# Minibinder mutations against a bacterial ADP-ribose pyrophosphatase

The target was a bacterial ADP-ribose pyrophosphatase, an enzyme that hydrolyses ADP-ribose. Its binding site combined several strands with neighbouring loops. All structures and outcomes here were computed rather than measured, so every statement about binding is a prediction.

Target sequence: MTQVLYGPGLGKQGNLRLGCSAIIFDKKREKVLLTQRADNGRWCLPGGGMDAGESVTQACEREVWEETGLRVRVTRLIGVYSNPDQLVIYPDGNKAFFVVLSFEAEIVSGELGLSNETIAFGYFSLAEMESMPMHGQHKQRVEDALLEGRALIK

Starting binder sequence: NEEIEEEKEIVEYQIQGITLQLRQLYAELDDPEQAGASARQIPKAIKVYYELLEKLKELEEKEKKEQQ

Computed backbone of the complex, before any changes:
């Protein structure tokens, strides 16, 4: 299963990767779309690694489409997240250190559905997230999306 | 063993997740804008729910055999 580990300087063990996440609110702007990972059963924001040759917004929009079937448009940067103490370990044993760009995005078209990488989906409030098995620091990214002001640099 | 326990934990999270999804889908049937899409998703989610229950049962049987 995919694991997110924390410890002093653990990020040094990972290959440096750029990633993205998308915060997609419901119509009332009270809840955020999450997907449940098939490999570890944890809830996460749609998103993933950036491929060479695409912009960060292209990566975000592509990952949302691949995971959910939704076509979205990125509307703002919420923050950039890099934590030297964080390490991602995949089921095949590969290790990654991510710098993540978290974006707000809005749905343009498509119908929400599952990919082979997700088992479930739904819209959840921050309060509901308190009792859910969350992936990494994804709940914090939602909290940050509700802040006013400039994009965060973490 | 620890591998079976980890697999059971993952399946238990997945059962909880699909249950949350089903609750939301059923609630959305009362909203005309969402009802169509939600109605299409409910049978798929129910199928996943029962598949996960069967998987959990299989892991519990495997765990019992390994303790013998």

The site included the target's strand residues Gln36, Gly41 to Trp43 and Ile119 to Phe124, flanked by loop residues such as Asn40, Glu111 and Pro133. The 68-residue minibinder met it with two helices and their connecting loop. Each mutant was made from the running best, initially the starting design, and compared with it.

## Gln24→Met

Gln24→Met appeared highly detrimental to predicted binding. In helix 1, the glutamine had hydrogen-bonded to the backbone of target Tyr123 and rested against Phe124. Methionine lacks the amide that made this bond, but the mutant could not be placed reliably on the target, leaving the cause uncertain.

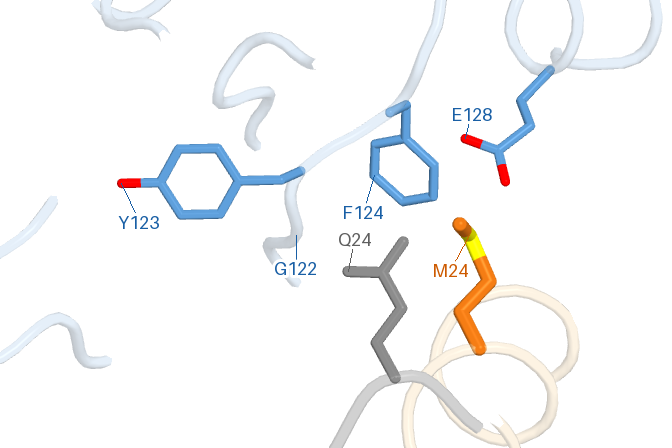
Gln24→Met near target Gly122, Tyr123 and Phe124, with the old side chain gray, the new one orange and target residues blue. Only one of the repeated predictions is pictured each time, with dashes for its possible hydrogen bonds; only those that persist from model to model count as bonds in the text.

## Gly17→Gln

With Gly17→Gln, binding was expected to weaken sharply. This helix 1 glycine only grazed target Gln36, Trp43 and Ala120, and the mutant had no dependable bound model. A long side chain may not have fitted where the helix passed the target.

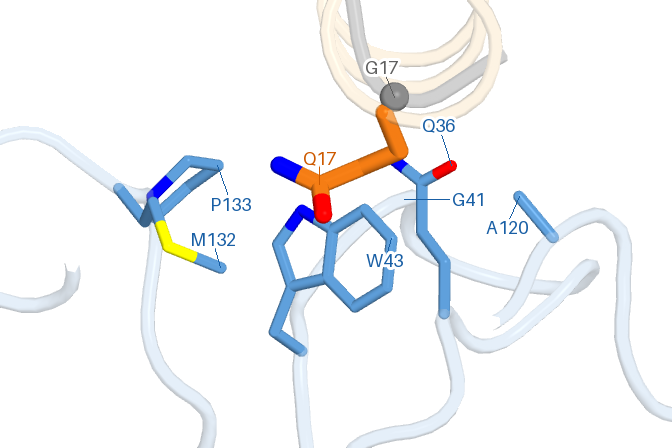
Gly17→Gln laid onto the earlier design's pose, near target Gln36, Trp43 and Ala120.

## Ile10→Leu

The Ile10→Leu mutant's predicted engagement with the target faded. Early in helix 1, isoleucine had lain against target Met1 and Asn40. Leucine kept only Asn40, although binder Gln24 gained packing against target Tyr123. The two side chains are isomers, so the position of the branch probably mattered.

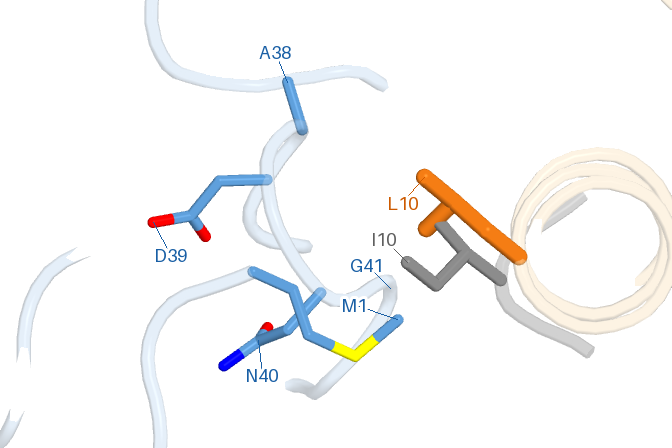
Ile10→Leu beside target Met1 and Asn40.

## Gln21→Val

Gln21→Val put modelled affinity far below the running best. The helix 1 glutamine had lain across target Ala120 and Phe121 and hydrogen-bonded to the Phe121 backbone. No trustworthy complex emerged with valine, which may have been too short to reach the strand and is also a poor helix former.

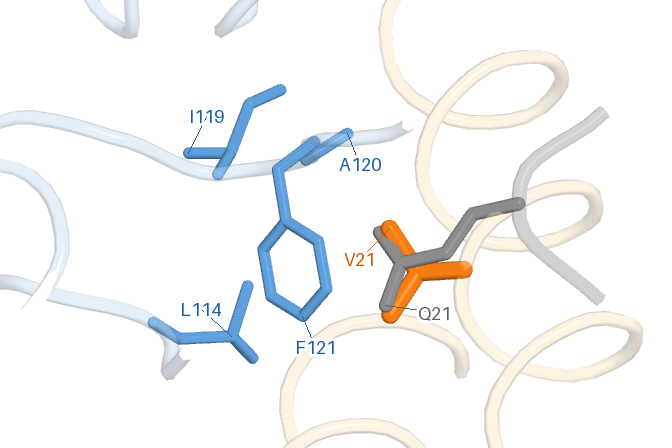
Gln21→Val facing target Ala120 and Phe121.

## Gln24→Phe

In the Gln24→Phe mutant, predicted binding was diminished. The ring settled against target Phe121 and Tyr123, and binder Leu25 also met Phe121. However, the hydrogen bond to Tyr123 and the contact with Phe124 disappeared. The new aromatic packing apparently did not make up for glutamine's fit.

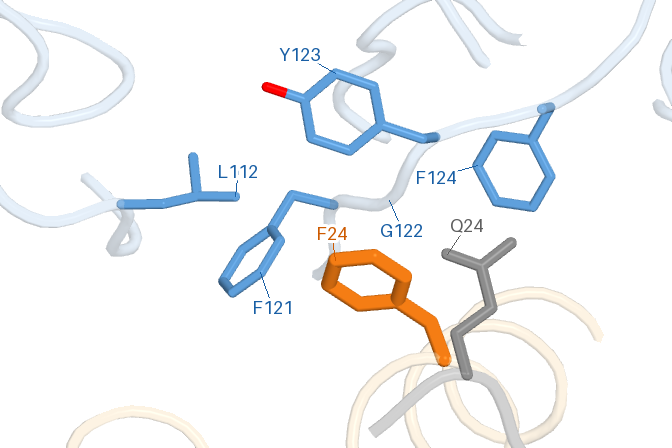
Gln24→Phe among target Phe121, Tyr123 and Phe124.

## Gly17→Ser

Gly17→Ser registered a large fall in computed affinity. Serine adds little bulk, yet like glutamine it left the binder without a convincing placement. This suggested that even a small side chain crowded the approach to target Gln36 and Trp43.

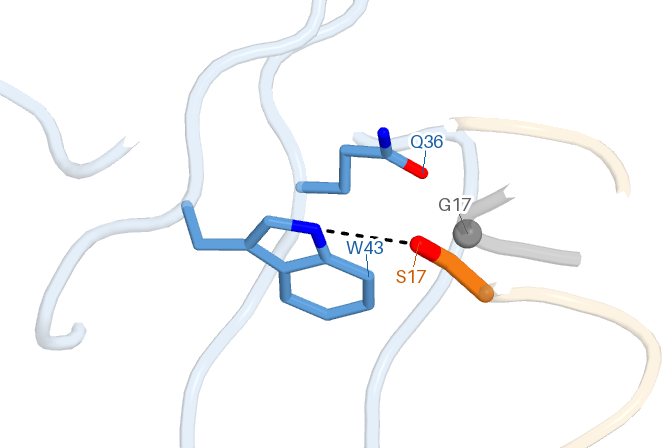
Gly17→Ser next to target Gln36 and Trp43.

## Tyr13→Trp

Tyr13→Trp appeared beneficial to predicted binding. Tryptophan kept this helix 1 position's backbone hydrogen bond to target Gln36 and its packing against Gly41 and Pro133, and it also reached Arg42. The broader ring plausibly covered more of this patch. The mutant became the running best.

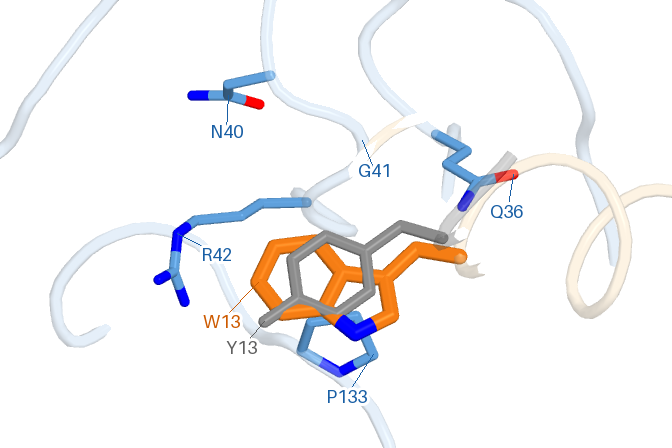
Tyr13→Trp with target Gln36, Gly41, Arg42 and Pro133.

## Ile10→Asp

With Ile10→Asp, binding was expected to weaken greatly. A short, charged side chain replaced the hydrocarbon that had covered target Met1 and Asn40, and the bound arrangement became uncertain. Shielding a carboxylate from water, close to target Asp39, would probably have been costly.

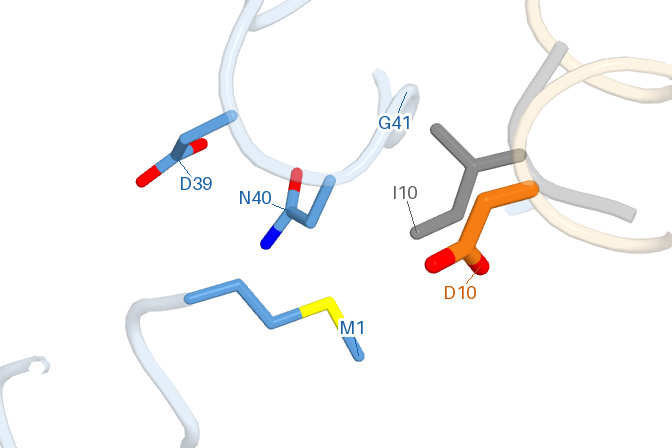
Ile10→Asp near target Met1, Asp39 and Asn40.

## Gln24→Ser

The Gln24→Ser mutant's predicted hold on the target declined. In the running best, Gln24 touched target Gly122 and hydrogen-bonded to the Tyr123 backbone. Serine did both and also touched Phe124.

The losses lay further along helix 1, where binder Glu6, Ile10 and Trp13 parted from target Met1, Asn40 and Arg42, respectively. Meanwhile, Trp13 gained target Asn40, and binder Leu20 gained Trp43 and Met132. The shorter side chain may have reseated the helix, and the hydrogen bond alone was evidently not enough.

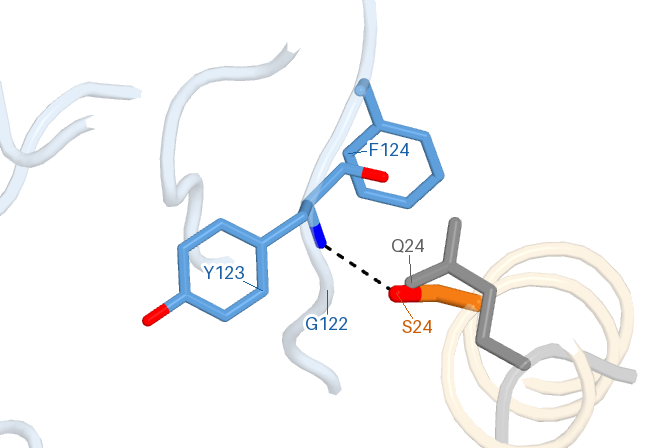
Gln24→Ser alongside target Gly122, Tyr123 and Phe124.

## Leu20→Ile

Leu20→Ile left modelled affinity far beneath the running best. Both side chains leaned on target Phe124 from helix 1, and binder Asp31 even gained a salt bridge to target Lys27. The contacts did not explain the drop, though isoleucine's branch near the backbone may have suited the helix poorly.

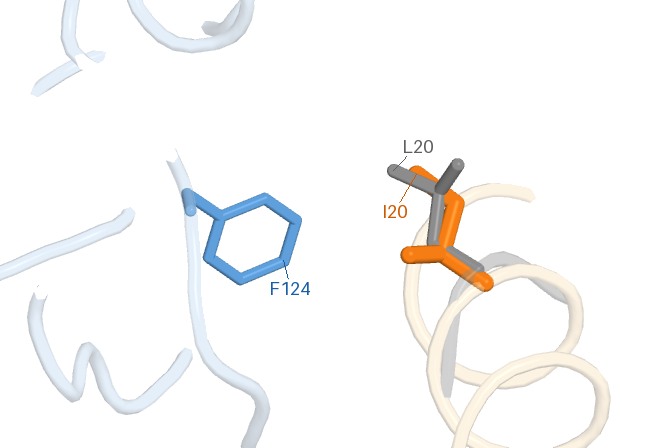
Leu20→Ile against target Phe124.

## Ile10→Gln

In the Ile10→Gln mutant, predicted binding was severely reduced, and no credible docked structure was obtained. Glutamine is neutral, so charge alone seemed unlikely to explain this position's sensitivity. Together, the leucine, aspartate and glutamine results suggested that target Met1 and Asn40 favored a nonpolar partner of isoleucine's shape.

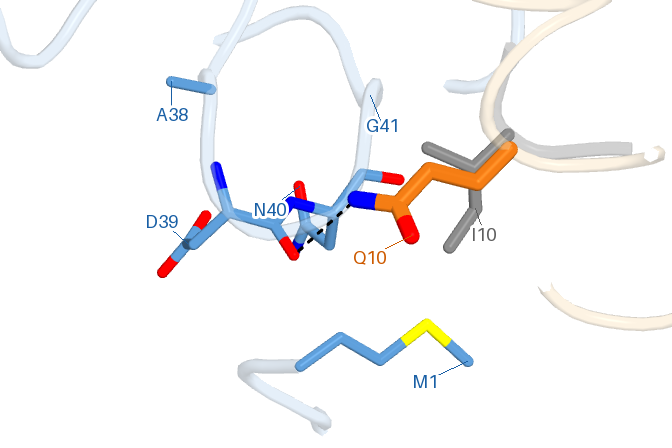
Ile10→Gln near target Met1 and Asn40.

## Gly17→Phe

Gly17→Phe brought a steep drop in computed affinity, with no well-defined complex. Small, long and aromatic replacements had now all behaved alike. The simplest inference was a lack of room beside target Gln36 and Trp43, whatever the side chain's chemistry.

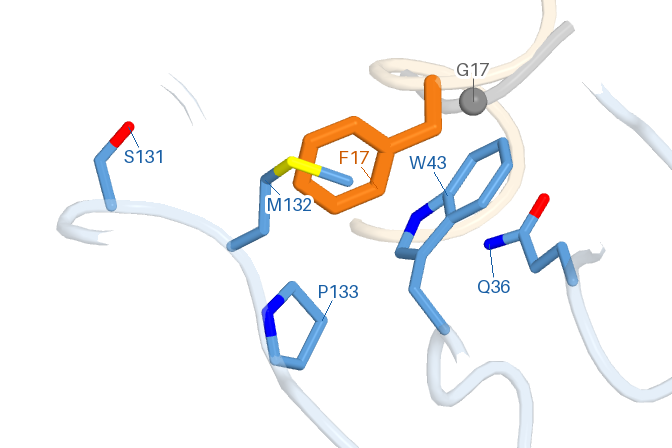
Gly17→Phe near target Gln36, Trp43, Met132 and Pro133.

## Val48→Leu

Val48→Leu appeared favorable for predicted binding. Both residues reached from helix 2 to target Ile119, so no new partner accounted for the gain. Leucine may have filled the space more snugly, and it generally suits helices better than valine. It joined Trp13 in the running best.

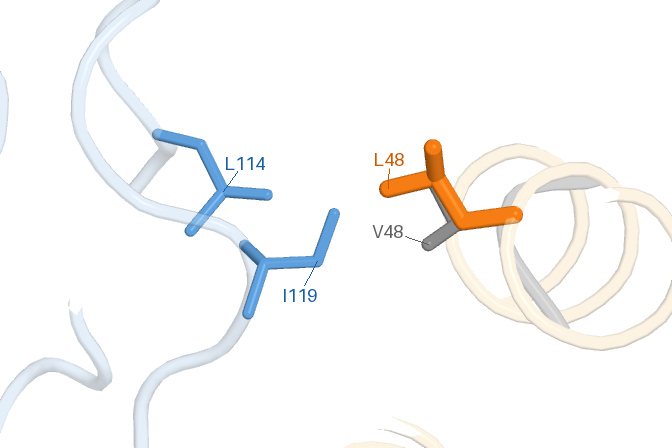
Val48→Leu by target Leu114 and Ile119.

## Arg40→Lys

With Arg40→Lys, binding was expected to weaken. Lysine preserved the salt bridge from helix 2 to target Glu111, so the contacts gave no clear reason. Arginine's flat guanidinium group can engage both oxygens of a carboxylate, which may have made it the better partner.

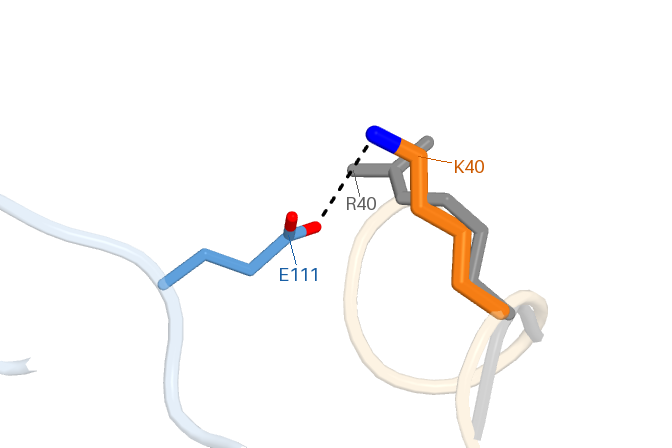
Arg40→Lys opposite target Glu111.

## Gln21→Leu

The Gln21→Leu mutant's predicted engagement with the target lessened. Leucine still covered target Ala120 and Phe121 but gave up the hydrogen bond to the Phe121 backbone. Binder Gln41, in helix 2, exchanged packing on target Phe121 for Gly113. Leucine apparently offered too little in return for the polar contact.

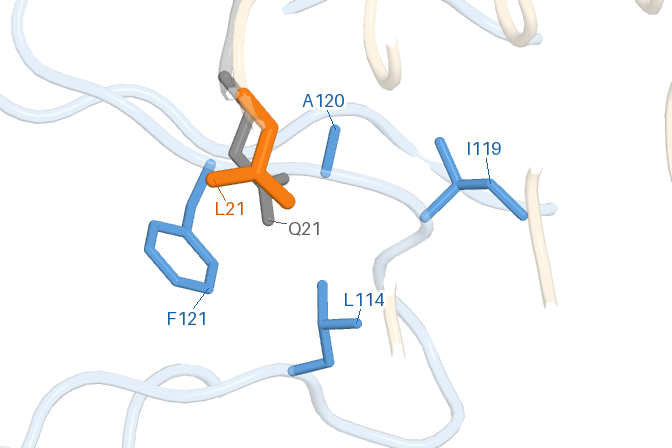
Gln21→Leu facing target Leu114, Ala120 and Phe121.

## Trp13→Leu

Trp13→Leu lowered modelled affinity relative to the running best. The hydrogen bond from the binder's backbone to target Gln36 survived, as did packing on Gly41 and Pro133, but the Arg42 contact was lost. Tyrosine had also missed Arg42, supporting the idea that tryptophan's reach mattered.

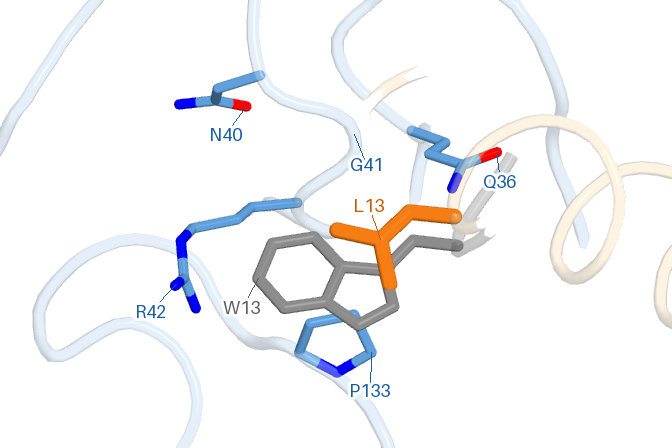
Trp13→Leu with target Gly41, Arg42 and Pro133.

## Gln21→Met

In the Gln21→Met mutant, predicted binding was enhanced. Methionine kept the packing on target Ala120 and Phe121 and extended to Leu114. This apparently outweighed losing both the hydrogen bond to the Phe121 backbone and binder Gln41's contact with that residue. Since valine and leucine had fared worse than glutamine, a long, unbranched shape probably mattered more than hydrophobicity alone. The mutation was carried forward.

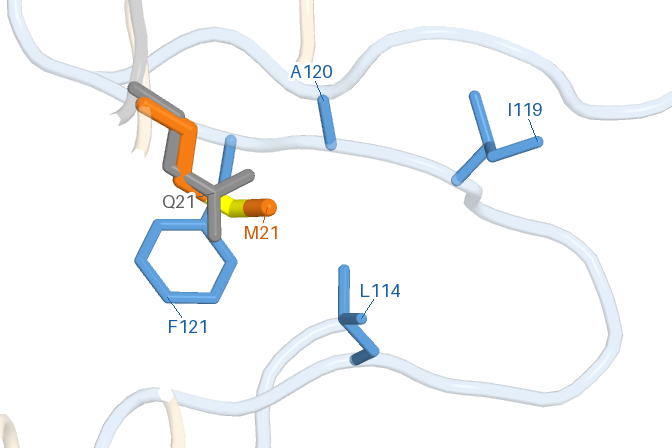
Gln21→Met with target Leu114, Ala120 and Phe121.

## Tyr13→Trp + Gln21→Met + Val48→Leu

The best design overall combined these three mutations. It was predicted to bind far better than the starting design, and its interface was modelled with confidence.

Final binder sequence: NEEIEEEKEIVEWQIQGITLMLRQLYAELDDPEQAGASARQIPKAIKLYYELLEKLKELEEKEKKEQQ

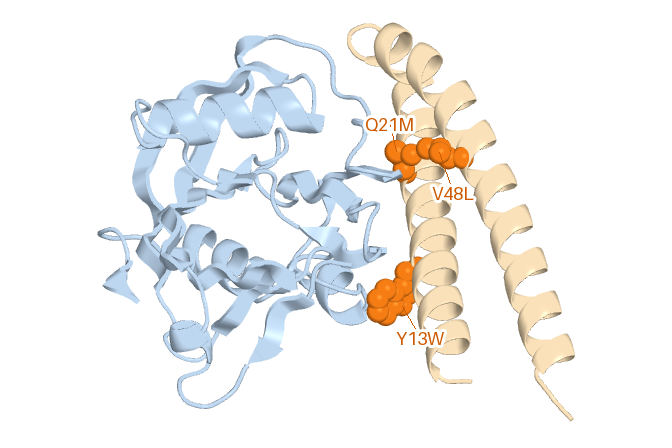
The whole final complex, with the target pale blue, the binder pale orange and the side chains at Trp13, Met21 and Leu48 as orange spheres.

## What the target wanted from a binder

Helix 1 carried most of the interface. The predictions favored isoleucine at binder position 10 against target Met1 and Asn40, and tryptophan at 13 across Gly41, Arg42 and Pro133. They preferred glycine at 17, leucine at 20 against Phe124, and the long, flexible methionine at 21 over Leu114, Ala120 and Phe121. At 24, glutamine, bonded to the Tyr123 backbone, outperformed every replacement tried.

On helix 2, the predictions favored arginine at 40 for target Glu111 and leucine at 48 for Ile119. Binder Gln14, Ile18 and Leu52 also surrounded Ile119, and Glu33 paired with target Lys27, but these positions were not varied.

The predictions argued against polar residues at binder position 10, a side chain at 17, branched aliphatic residues at 21 and hydrophobic replacements at 24. Similar chemistry was no guarantee of a good fit: Ile10→Leu, Leu20→Ile and Arg40→Lys all lowered predicted binding.